# Shaping a minibinder against a halobacterial CGCGG protein

The surface covered by the binder consists of several β-strands, their neighbouring loops and a short helical segment. It belongs to a CGCGG family rSAM-modified RiPP protein from Halobacteria, and the sequence used may be a single domain of that protein.

Target: MTTDSRPADHDRETPDSATDRVHDTSWSANLEHPRHAADRDLVVSEAVAAVEHTTAGHHVNLVTHGDHGHPETYLYDALAERFDGVAYEYVEQCGCGGHVTRVYVE

Starting binder, 91 residues: NLLTEEEFRRELLELVEEVMELARDSDDPHLERARSLAERIREYYFERGIDDEEFEYDLQILLRLMRYIVQNNPEVSESARRRYRRIRRNQ

This is the structural model for those sequences.
Amino acid sequence: MTTDSRPADHDRETPDSATDRVHDTSWSANLEHPRHAADRDLVVSEAVAAVEHTTAGHHVNLVTHGDHGHPETYLYDALAERFDGVAYEYVEQCGCGGHVTRVYVE
Amino acid sequence: NLLTEEEFRRELLELVEEVMELARDSDDPHLERARSLAERIREYYFERGIDDEEFEYDLQILLRLMRYIVQNNPEVSESARRRYRRIRRNQ
């Protein structure tokens, strides 16, 4: 096995949040990284931002970290409070442990 | 047997592009999720050179999704199936 890595000279950028651009097609926001496991408030804030960055007529799948349990216990009230009349449905818990909620943007 | 770093990058890029095309117009949650992970890998790992814990996590999740996708989508090309198997074996 041969590798040619130069980790020390790379200009490494921390990935922006899942919500750093407007999405004009339906998409999935991955909210199950290790930083999400450590911070439920981050999951909620990024979920809200993901919905805000989804163009009308499309949906976003919010894949929330399994360590916080079913999103109905902490996420859905926040979505309902922030967005009037937004429709959402629980889809599944995937094999990775994450919970998938689909949010339909008007 | 095992992939060199250069071979791994080539196989992964081709797989990522095939996943994005396969999932282009689907609203199946597994395909949409795979597409979004593939888009993140292309943007962050390939275009921006970010090879960190989140890339490793995204790759791990994509490979788990691909197991489901290849089992349930007969239109997945043989080249995509072969690339998935080579990358999986290397992990």
């Amino acid at each position: 096995m041969t590798t040619d890595s130069r980790p020390a000279d790379h200009d490494r950028e921390t990935p922006d949040s899942a919500t750093d651009r407007v999405h004009d097609t339906s998409w999935s926001a991955n909210l199950e990284h290790p930083r999400h496991a450590a911070d439920r408030d981050l999951v909620v804030s990024e979920a809200v931002a993901a919905v805000e960055h989804t163009t009308a007529g499309h949906h976003v799948n919010l894949v929330t970290h399994g360590d916080h349990g079913h999103p109905e216990t902490y996420l859905y009230d926040a979505l309902a409070e922030r967005f009037d009349g937004v429709a959402y449905e629980y889809v599944e818990q995937c094999g990775c442990g994450g919970h998938v909620t689909r949010v339909y943007v008007e | 047997n095992l992939l060199t770093e250069e071979e791994f990058r080539r196989e992964l890029l081709e797989l990522v592009e095939e996943v994005m095309e396969l999932a282009r117009d689907s609203d199946d949650p597994h395909l949409e999720r795979a597409r979004s992970l593939a888009e993140r890998i292309r943007e962050y790992y390939f275009e921006r050179g970010i090879d960190d814990e989140e890339f490793e996590y995204d790759l791990q999740i994509l490979l788990r999704l691909m197991r489901y996708i290849v089992q349930n989508n007969p239109e997945v090309s043989e080249s995509a199936r072969r690339r998935y198997r080579r990358i999986r074996r290397n992990q």

All structures and binding changes here are computational predictions, unconfirmed by measurement. Each round mutates the working design, the best binder so far. Mutations always refer to the binder, and target residues are identified as such.

## Round 1: E32V, L37N, R40V

In helix 2, binder E32 hydrogen-bonds to target H59 and N61 and forms a salt bridge with target R102. L37 grazes target N30, and R40 grazes target P15 and D16.

Following these mutations, predicted binding is reduced, and the starting design stays. V32 rests against target W27, while N37 and V40 make only marginal contact. Valine cannot replace the carboxylate's polar bonds, which probably explains the loss.

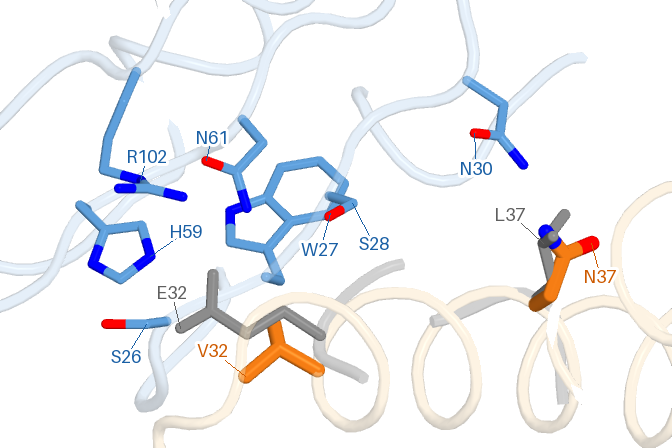
E32V and L37N near target W27, N30, H59, N61 and R102, with old side chains gray, new ones orange and target residues blue. Throughout, dashed lines are the polar contacts of just the one model drawn; the text follows the consensus of the predictions, so the two can differ.

## Round 2: S36E, E53F

Binder S36 sits against target S28 and hydrogen-bonds to its backbone. E53, in helix 3, has no lasting target contact.

The predicted effect on binding is a large reduction, so both mutations are discarded. The variant cannot be placed reliably on the target. Glutamate may be too long for the serine's niche, although E53F could contribute.

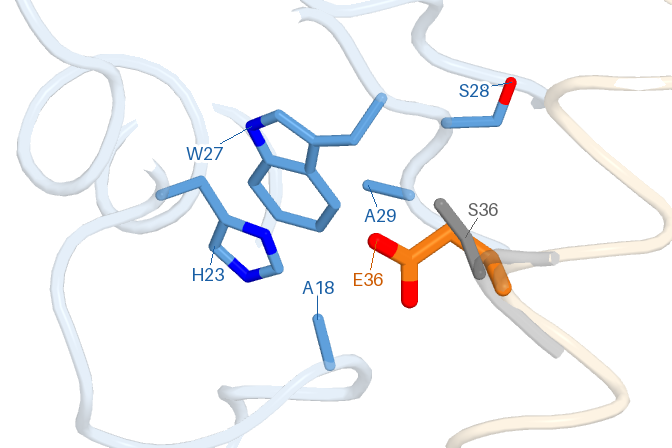
S36E beside target W27, S28 and A29.

## Round 3: R40A, D52E, D58E

Binder R40 skims target P15 and D16, loop residue D52 skims target P15, and D58 hydrogen-bonds to target H33.

Against the working design, this variant likely loses heavily on binding and is dropped. No dependable binding arrangement emerges. Lengthening D58 may misplace its carboxylate, but that effect cannot be separated from the others.

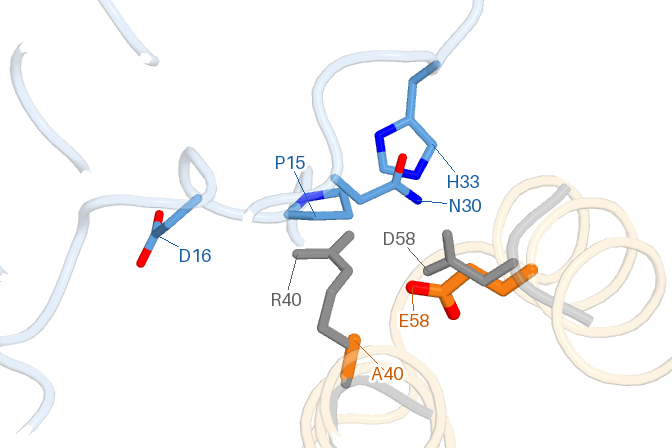
D58E and R40A, laid onto the earlier design's pose, with target P15, D16, N30 and H33.

## Round 4: E5M, E54L, R64W

Binder E54 lies against target H33 and forms a salt bridge with target R35. R64 just reaches target C96, while E5, in helix 1, makes no stable contact.

With these mutations, binding would probably be severely compromised, so none is kept. The binder's placement becomes uncertain. Leucine cannot pair with arginine, and the lost charge is one plausible cause.

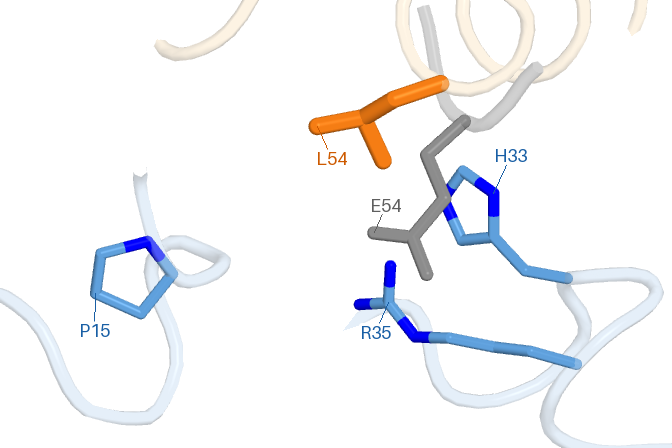
E54L near target P15, H33 and R35.

## Round 5: R33H, E54D, L59Y

Binder R33 lies against target S28 and V63 and forms a salt bridge with target E32. E54 pairs with target R35, and L59 has no regular target partner.

Set against the working design, the variant is predicted to bind far better and replaces it. Binder H33 hydrogen-bonds to target S28 and E32 and nestles against target N30 and V63. D54 preserves the salt bridge, while Y59 remains uninvolved. Elsewhere, binder H30 and R64 gain hydrogen bonds to the backbone of target G95 and C96, respectively. The compact imidazole may seat the helix better than arginine, though no mutation is tested alone.

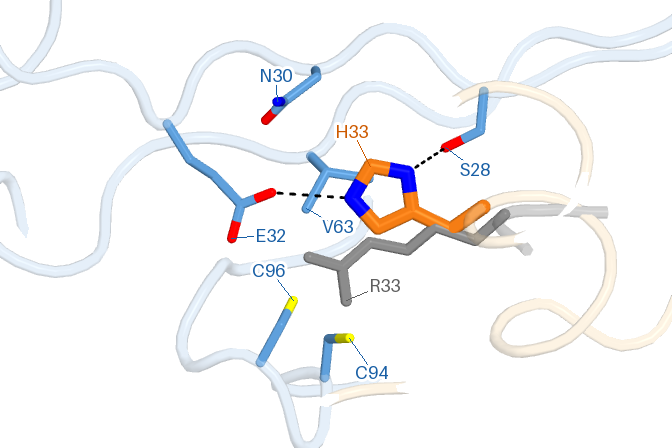
R33H among target S28, N30, E32 and V63.

## Round 6: E39Q, Y44F

Binder E39 brushes target R21, and Y44 hydrogen-bonds to the backbone of target A18.

Following these mutations, predicted binding is essentially unaltered, and the round 5 design stays. Q39 has no persistent contact, and F44 leans on target P15. The tyrosine hydroxyl seems dispensable, perhaps because ring packing compensates.

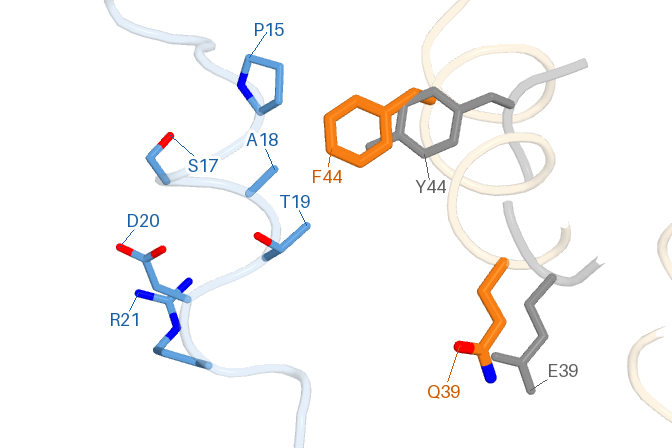
Y44F and E39Q near target P15, A18, D20 and R21.

## Round 7: E32Q, H33K, E43N

Binder E32 engages target H59, N61 and R102, while binder H33 bonds to target S28 and E32. E43 only grazes target R21.

Judged against the working design, the predicted effect is a steep reduction in binding, and nothing is retained. No reliable complex is obtained. Glutamine gives up the negative charge and lysine gives up the ring, and either could undermine the interface.

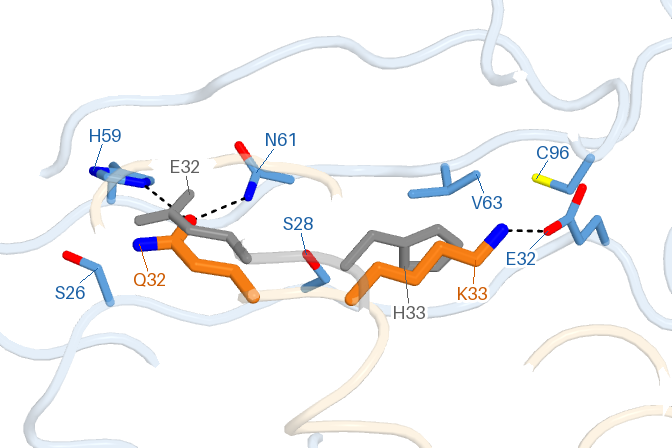
H33K and E32Q with target S28, E32, H59 and N61.

## Round 8: E32R, S36A, E43D

Binder E32 pairs with target R102, S36 bonds to the backbone of target S28, and E43 lies at the edge of target R21.

This combination likely loses badly on binding and is set aside. Its position on the target is unresolved. Arginine would bring positive charge toward target R102, and alanine has no hydroxyl for the backbone bond, so both are suspects.

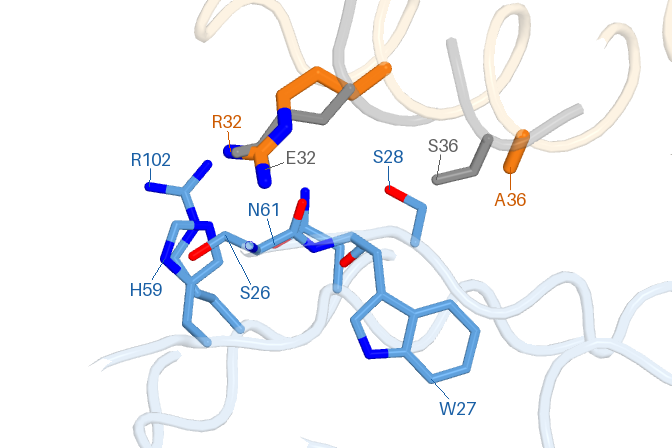
E32R and S36A near target S28, H59, N61 and R102.

## Round 9: Y57F, D58N, I61G

In helix 3, binder Y57 covers target H33 and P34, D58 hydrogen-bonds to target N30 and H33, and I61 rests against target E32.

With these changes, binding would probably be weakened, so the working design stands. F57 extends its contact to target N30 and E32, but N58 bonds only to target N30, and G61 loses contact. Glycine removes packing and tends to destabilize helices, which may outweigh any gain from the ring.

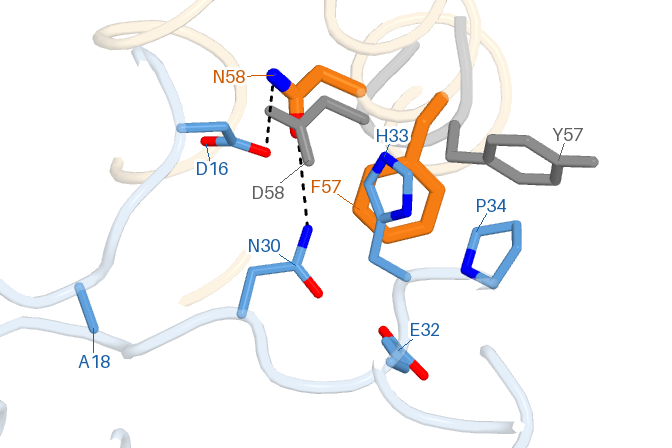
Y57F and D58N with target N30, E32, H33 and P34.

## Round 10: P29L, L37Y

Binder P29, at the start of helix 2, lies against target V91. L37 lies against target N30.

The variant is predicted to be far inferior in binding and is rejected. L29 touches target N61, E92 and V100, and Y37 hydrogen-bonds to target N30 and E32. However, binder H33 loses its bond to target S28, and D58 its bond to target N30. The larger side chains appear to make new contacts at their neighbours' expense.

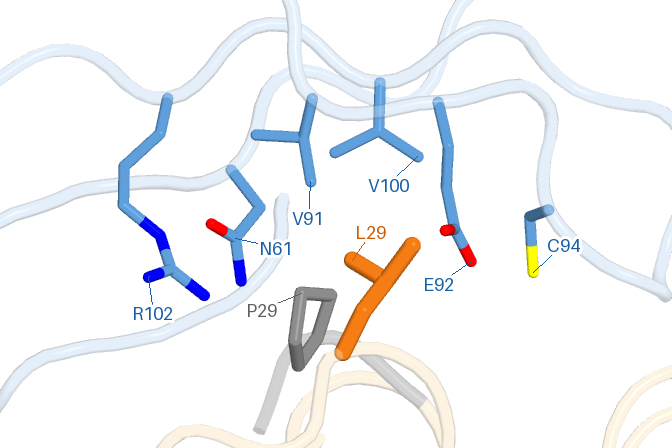
P29L near target N61, V91, E92 and V100.

## Round 11: E32S, L37F, R40F

Binder E32 holds target H59, N61 and R102, L37 contacts target N30, and R40 contacts target A18.

Following these mutations, predicted binding is greatly reduced, and they are not kept. S32 bonds to target S28 instead, both phenylalanines reach target H33, and the binder shifts. The salt bridge from binder D54 to target R35 disappears. Losing the glutamate anchor while adding bulk plausibly causes the displacement.

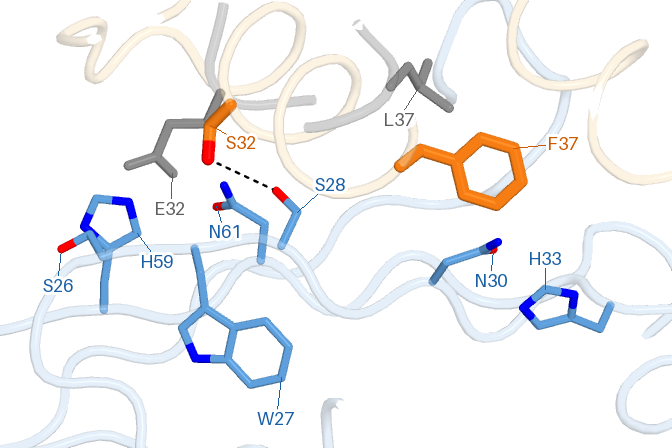
E32S and L37F with target S28, N30, H33, H59 and N61.

## Round 12: H33N, L65D, Y68L

Binder H33 fits among target S28, N30, E32 and V63. In helix 3, L65 touches target C96 and Y68 covers target G95.

The computed effect on binding is a large reduction, leaving the working design in place. N33 retains only packing with target S28, while D65 and L68 disengage. Binder H30 and R64 also lose their backbone bonds to target G95 and C96. Both the histidine site and this loop seem less well filled.

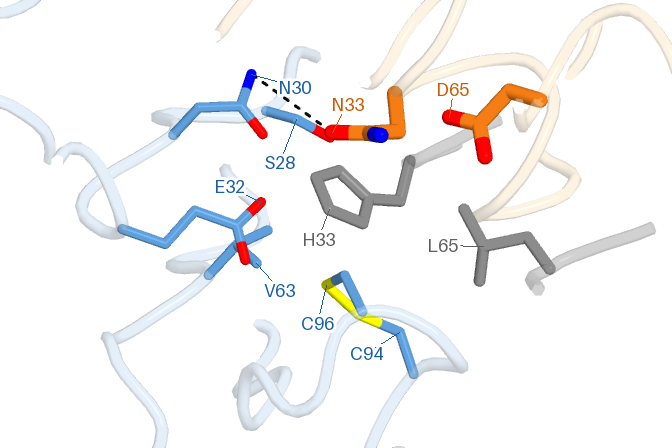
H33N and L65D with target S28, N30, E32, V63 and C96.

## Round 13: D28N, P29E, Y57Q

Binder loop residue D28 brushes target R102, P29 meets target V91, and Y57 covers target H33 and P34.

Against the working design, the variant likely loses by a wide margin on binding and is discarded. N28 and Q57 keep their predecessors' contacts, but E29 approaches the like-charged target E92. Repulsion may contribute, as may losing proline's rigidity.

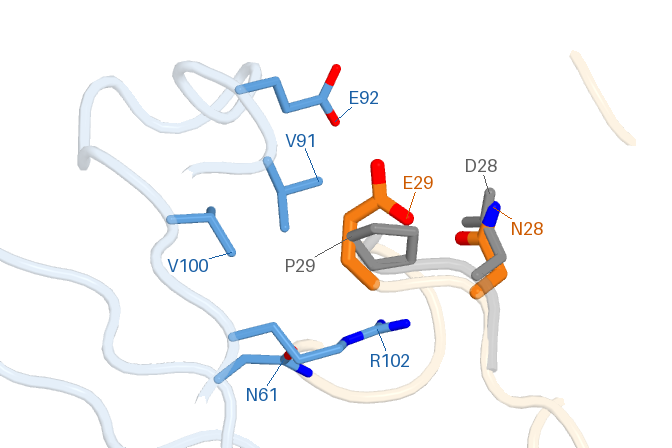
P29E and D28N near target V91, E92 and R102.

## Round 14: D28Y, S36N, Y68K

Binder D28 skims target R102, S36 bonds to the backbone of target S28, and Y68 lies over target G95.

With these mutations, binding would probably be much weaker, so none carries forward. Y28 remains peripheral, N36 keeps the backbone bond, and K68 only grazes target G95. These modest contact changes do not readily explain so large a loss.

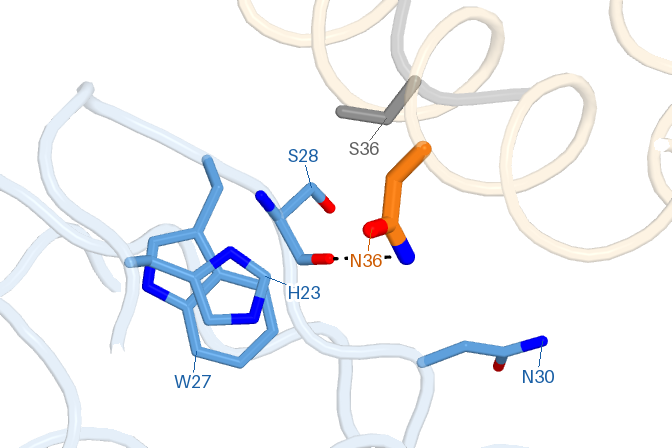
S36N beside target W27, S28 and N30.

## Round 15: V19I, H30N

Binder V19, in helix 1, has no consistent target contact. H30 hydrogen-bonds to target E92 and the backbone of target G95, and touches target C94.

The variant's predicted binding is superior, and it becomes the working design. Binder N30 keeps these hydrogen bonds but leaves target C94, which binder L65 now reaches. Binder P29 gains contact with target V100. The smaller amide may permit a closer fit, although I19 could help indirectly through the fold.

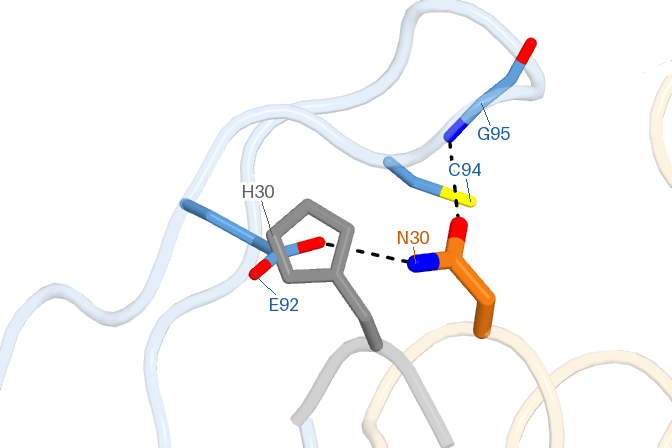
H30N with target E92, C94 and G95.

## Round 16: R40F, Y68Q

Binder R40 just touches target D16, and Y68 rests on target G95.

Following these mutations, predicted binding is reduced, so the round 15 design stays. F40 only skims target D16 and A18, and Q68 largely withdraws from target G95. Binder N30 also loses its bond to target E92. Glycine exposes its backbone, which a flat ring may cover better than glutamine can.

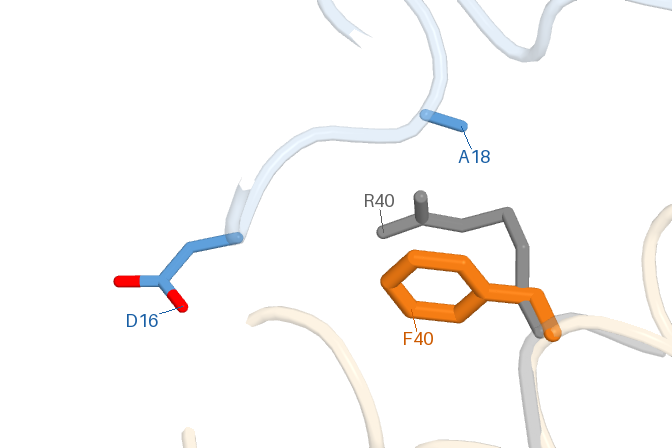
R40F near target D16 and A18.

## Round 17: P29Y, L65Q

Binder P29 fits against target V91, E92 and V100, while L65 lies along target C94, G95 and C96.

The predicted effect on binding is a large reduction, and neither mutation is kept. Y29 trades target V91 for C94, Q65 only brushes target C96, and binder N30 loses its bond to target E92. Excess bulk at 29 and lost hydrophobic packing at 65 are both plausible causes.

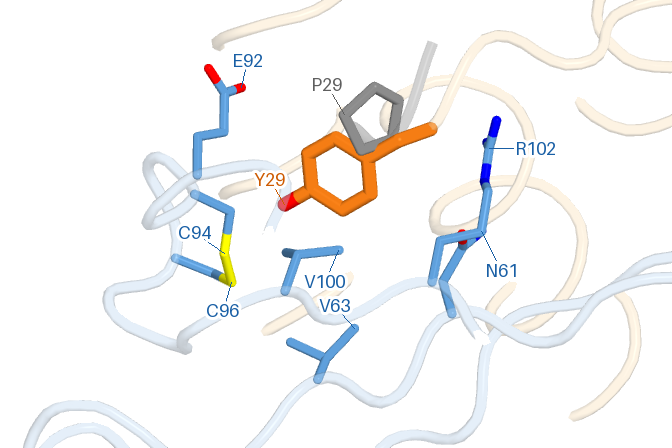
P29Y among target E92, C94, V100 and R102.

## What the target asks of a binder

The best design comes from round 15 and carries V19I, H30N, R33H, E54D and L59Y. It is predicted to bind far better than the start, with a confidently modelled interface.

Its sequence: NLLTEEEFRRELLELVEEIMELARDSDDPNLEHARSLAERIREYYFERGIDDEDFEYDYQILLRLMRYIVQNNPEVSESARRRYRRIRRNQ

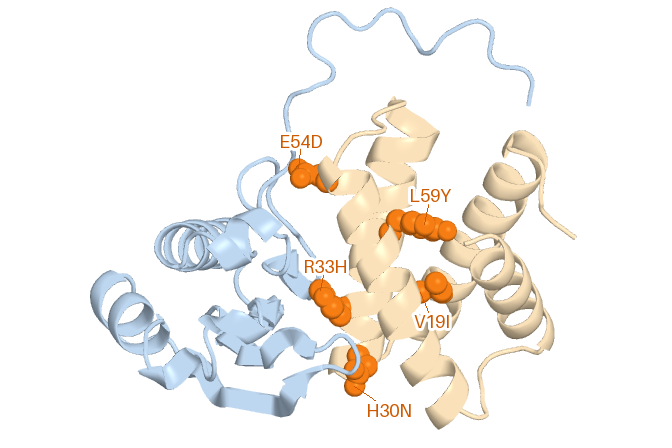
The final complex, with the target pale blue, the binder pale orange and side chains that differ from the start shown as orange spheres.

Because mutations come in groups, preferences at individual positions are inferences. In binder helix 2, the predictions favor compact proline at 29 against target V91 and V100, and asparagine at 30 bonding to target E92 and G95. They favor glutamate at 32 for target H59, N61 and R102, histidine at 33 for target S28 and E32, and small serine at 36 for the backbone of target S28. Position 44 appears to accept either tyrosine or phenylalanine.

In helix 3, they favor aspartate at 54 for target R35 and at 58 for target N30 and H33. Nonpolar surface is preferred around these, with a ring at 57 over target H33 and P34, isoleucine at 61 against target E32, and leucine at 65 and tyrosine at 68 along the target's C94–C96 stretch.

The predictions argue against removing the binder's negative charge at 32 or 54, enlarging residues 29, 36 or 37, placing an acid beside target E92, and stripping nonpolar cover from the target's cysteine-glycine loop. New contacts seem to help only when the existing polar network survives.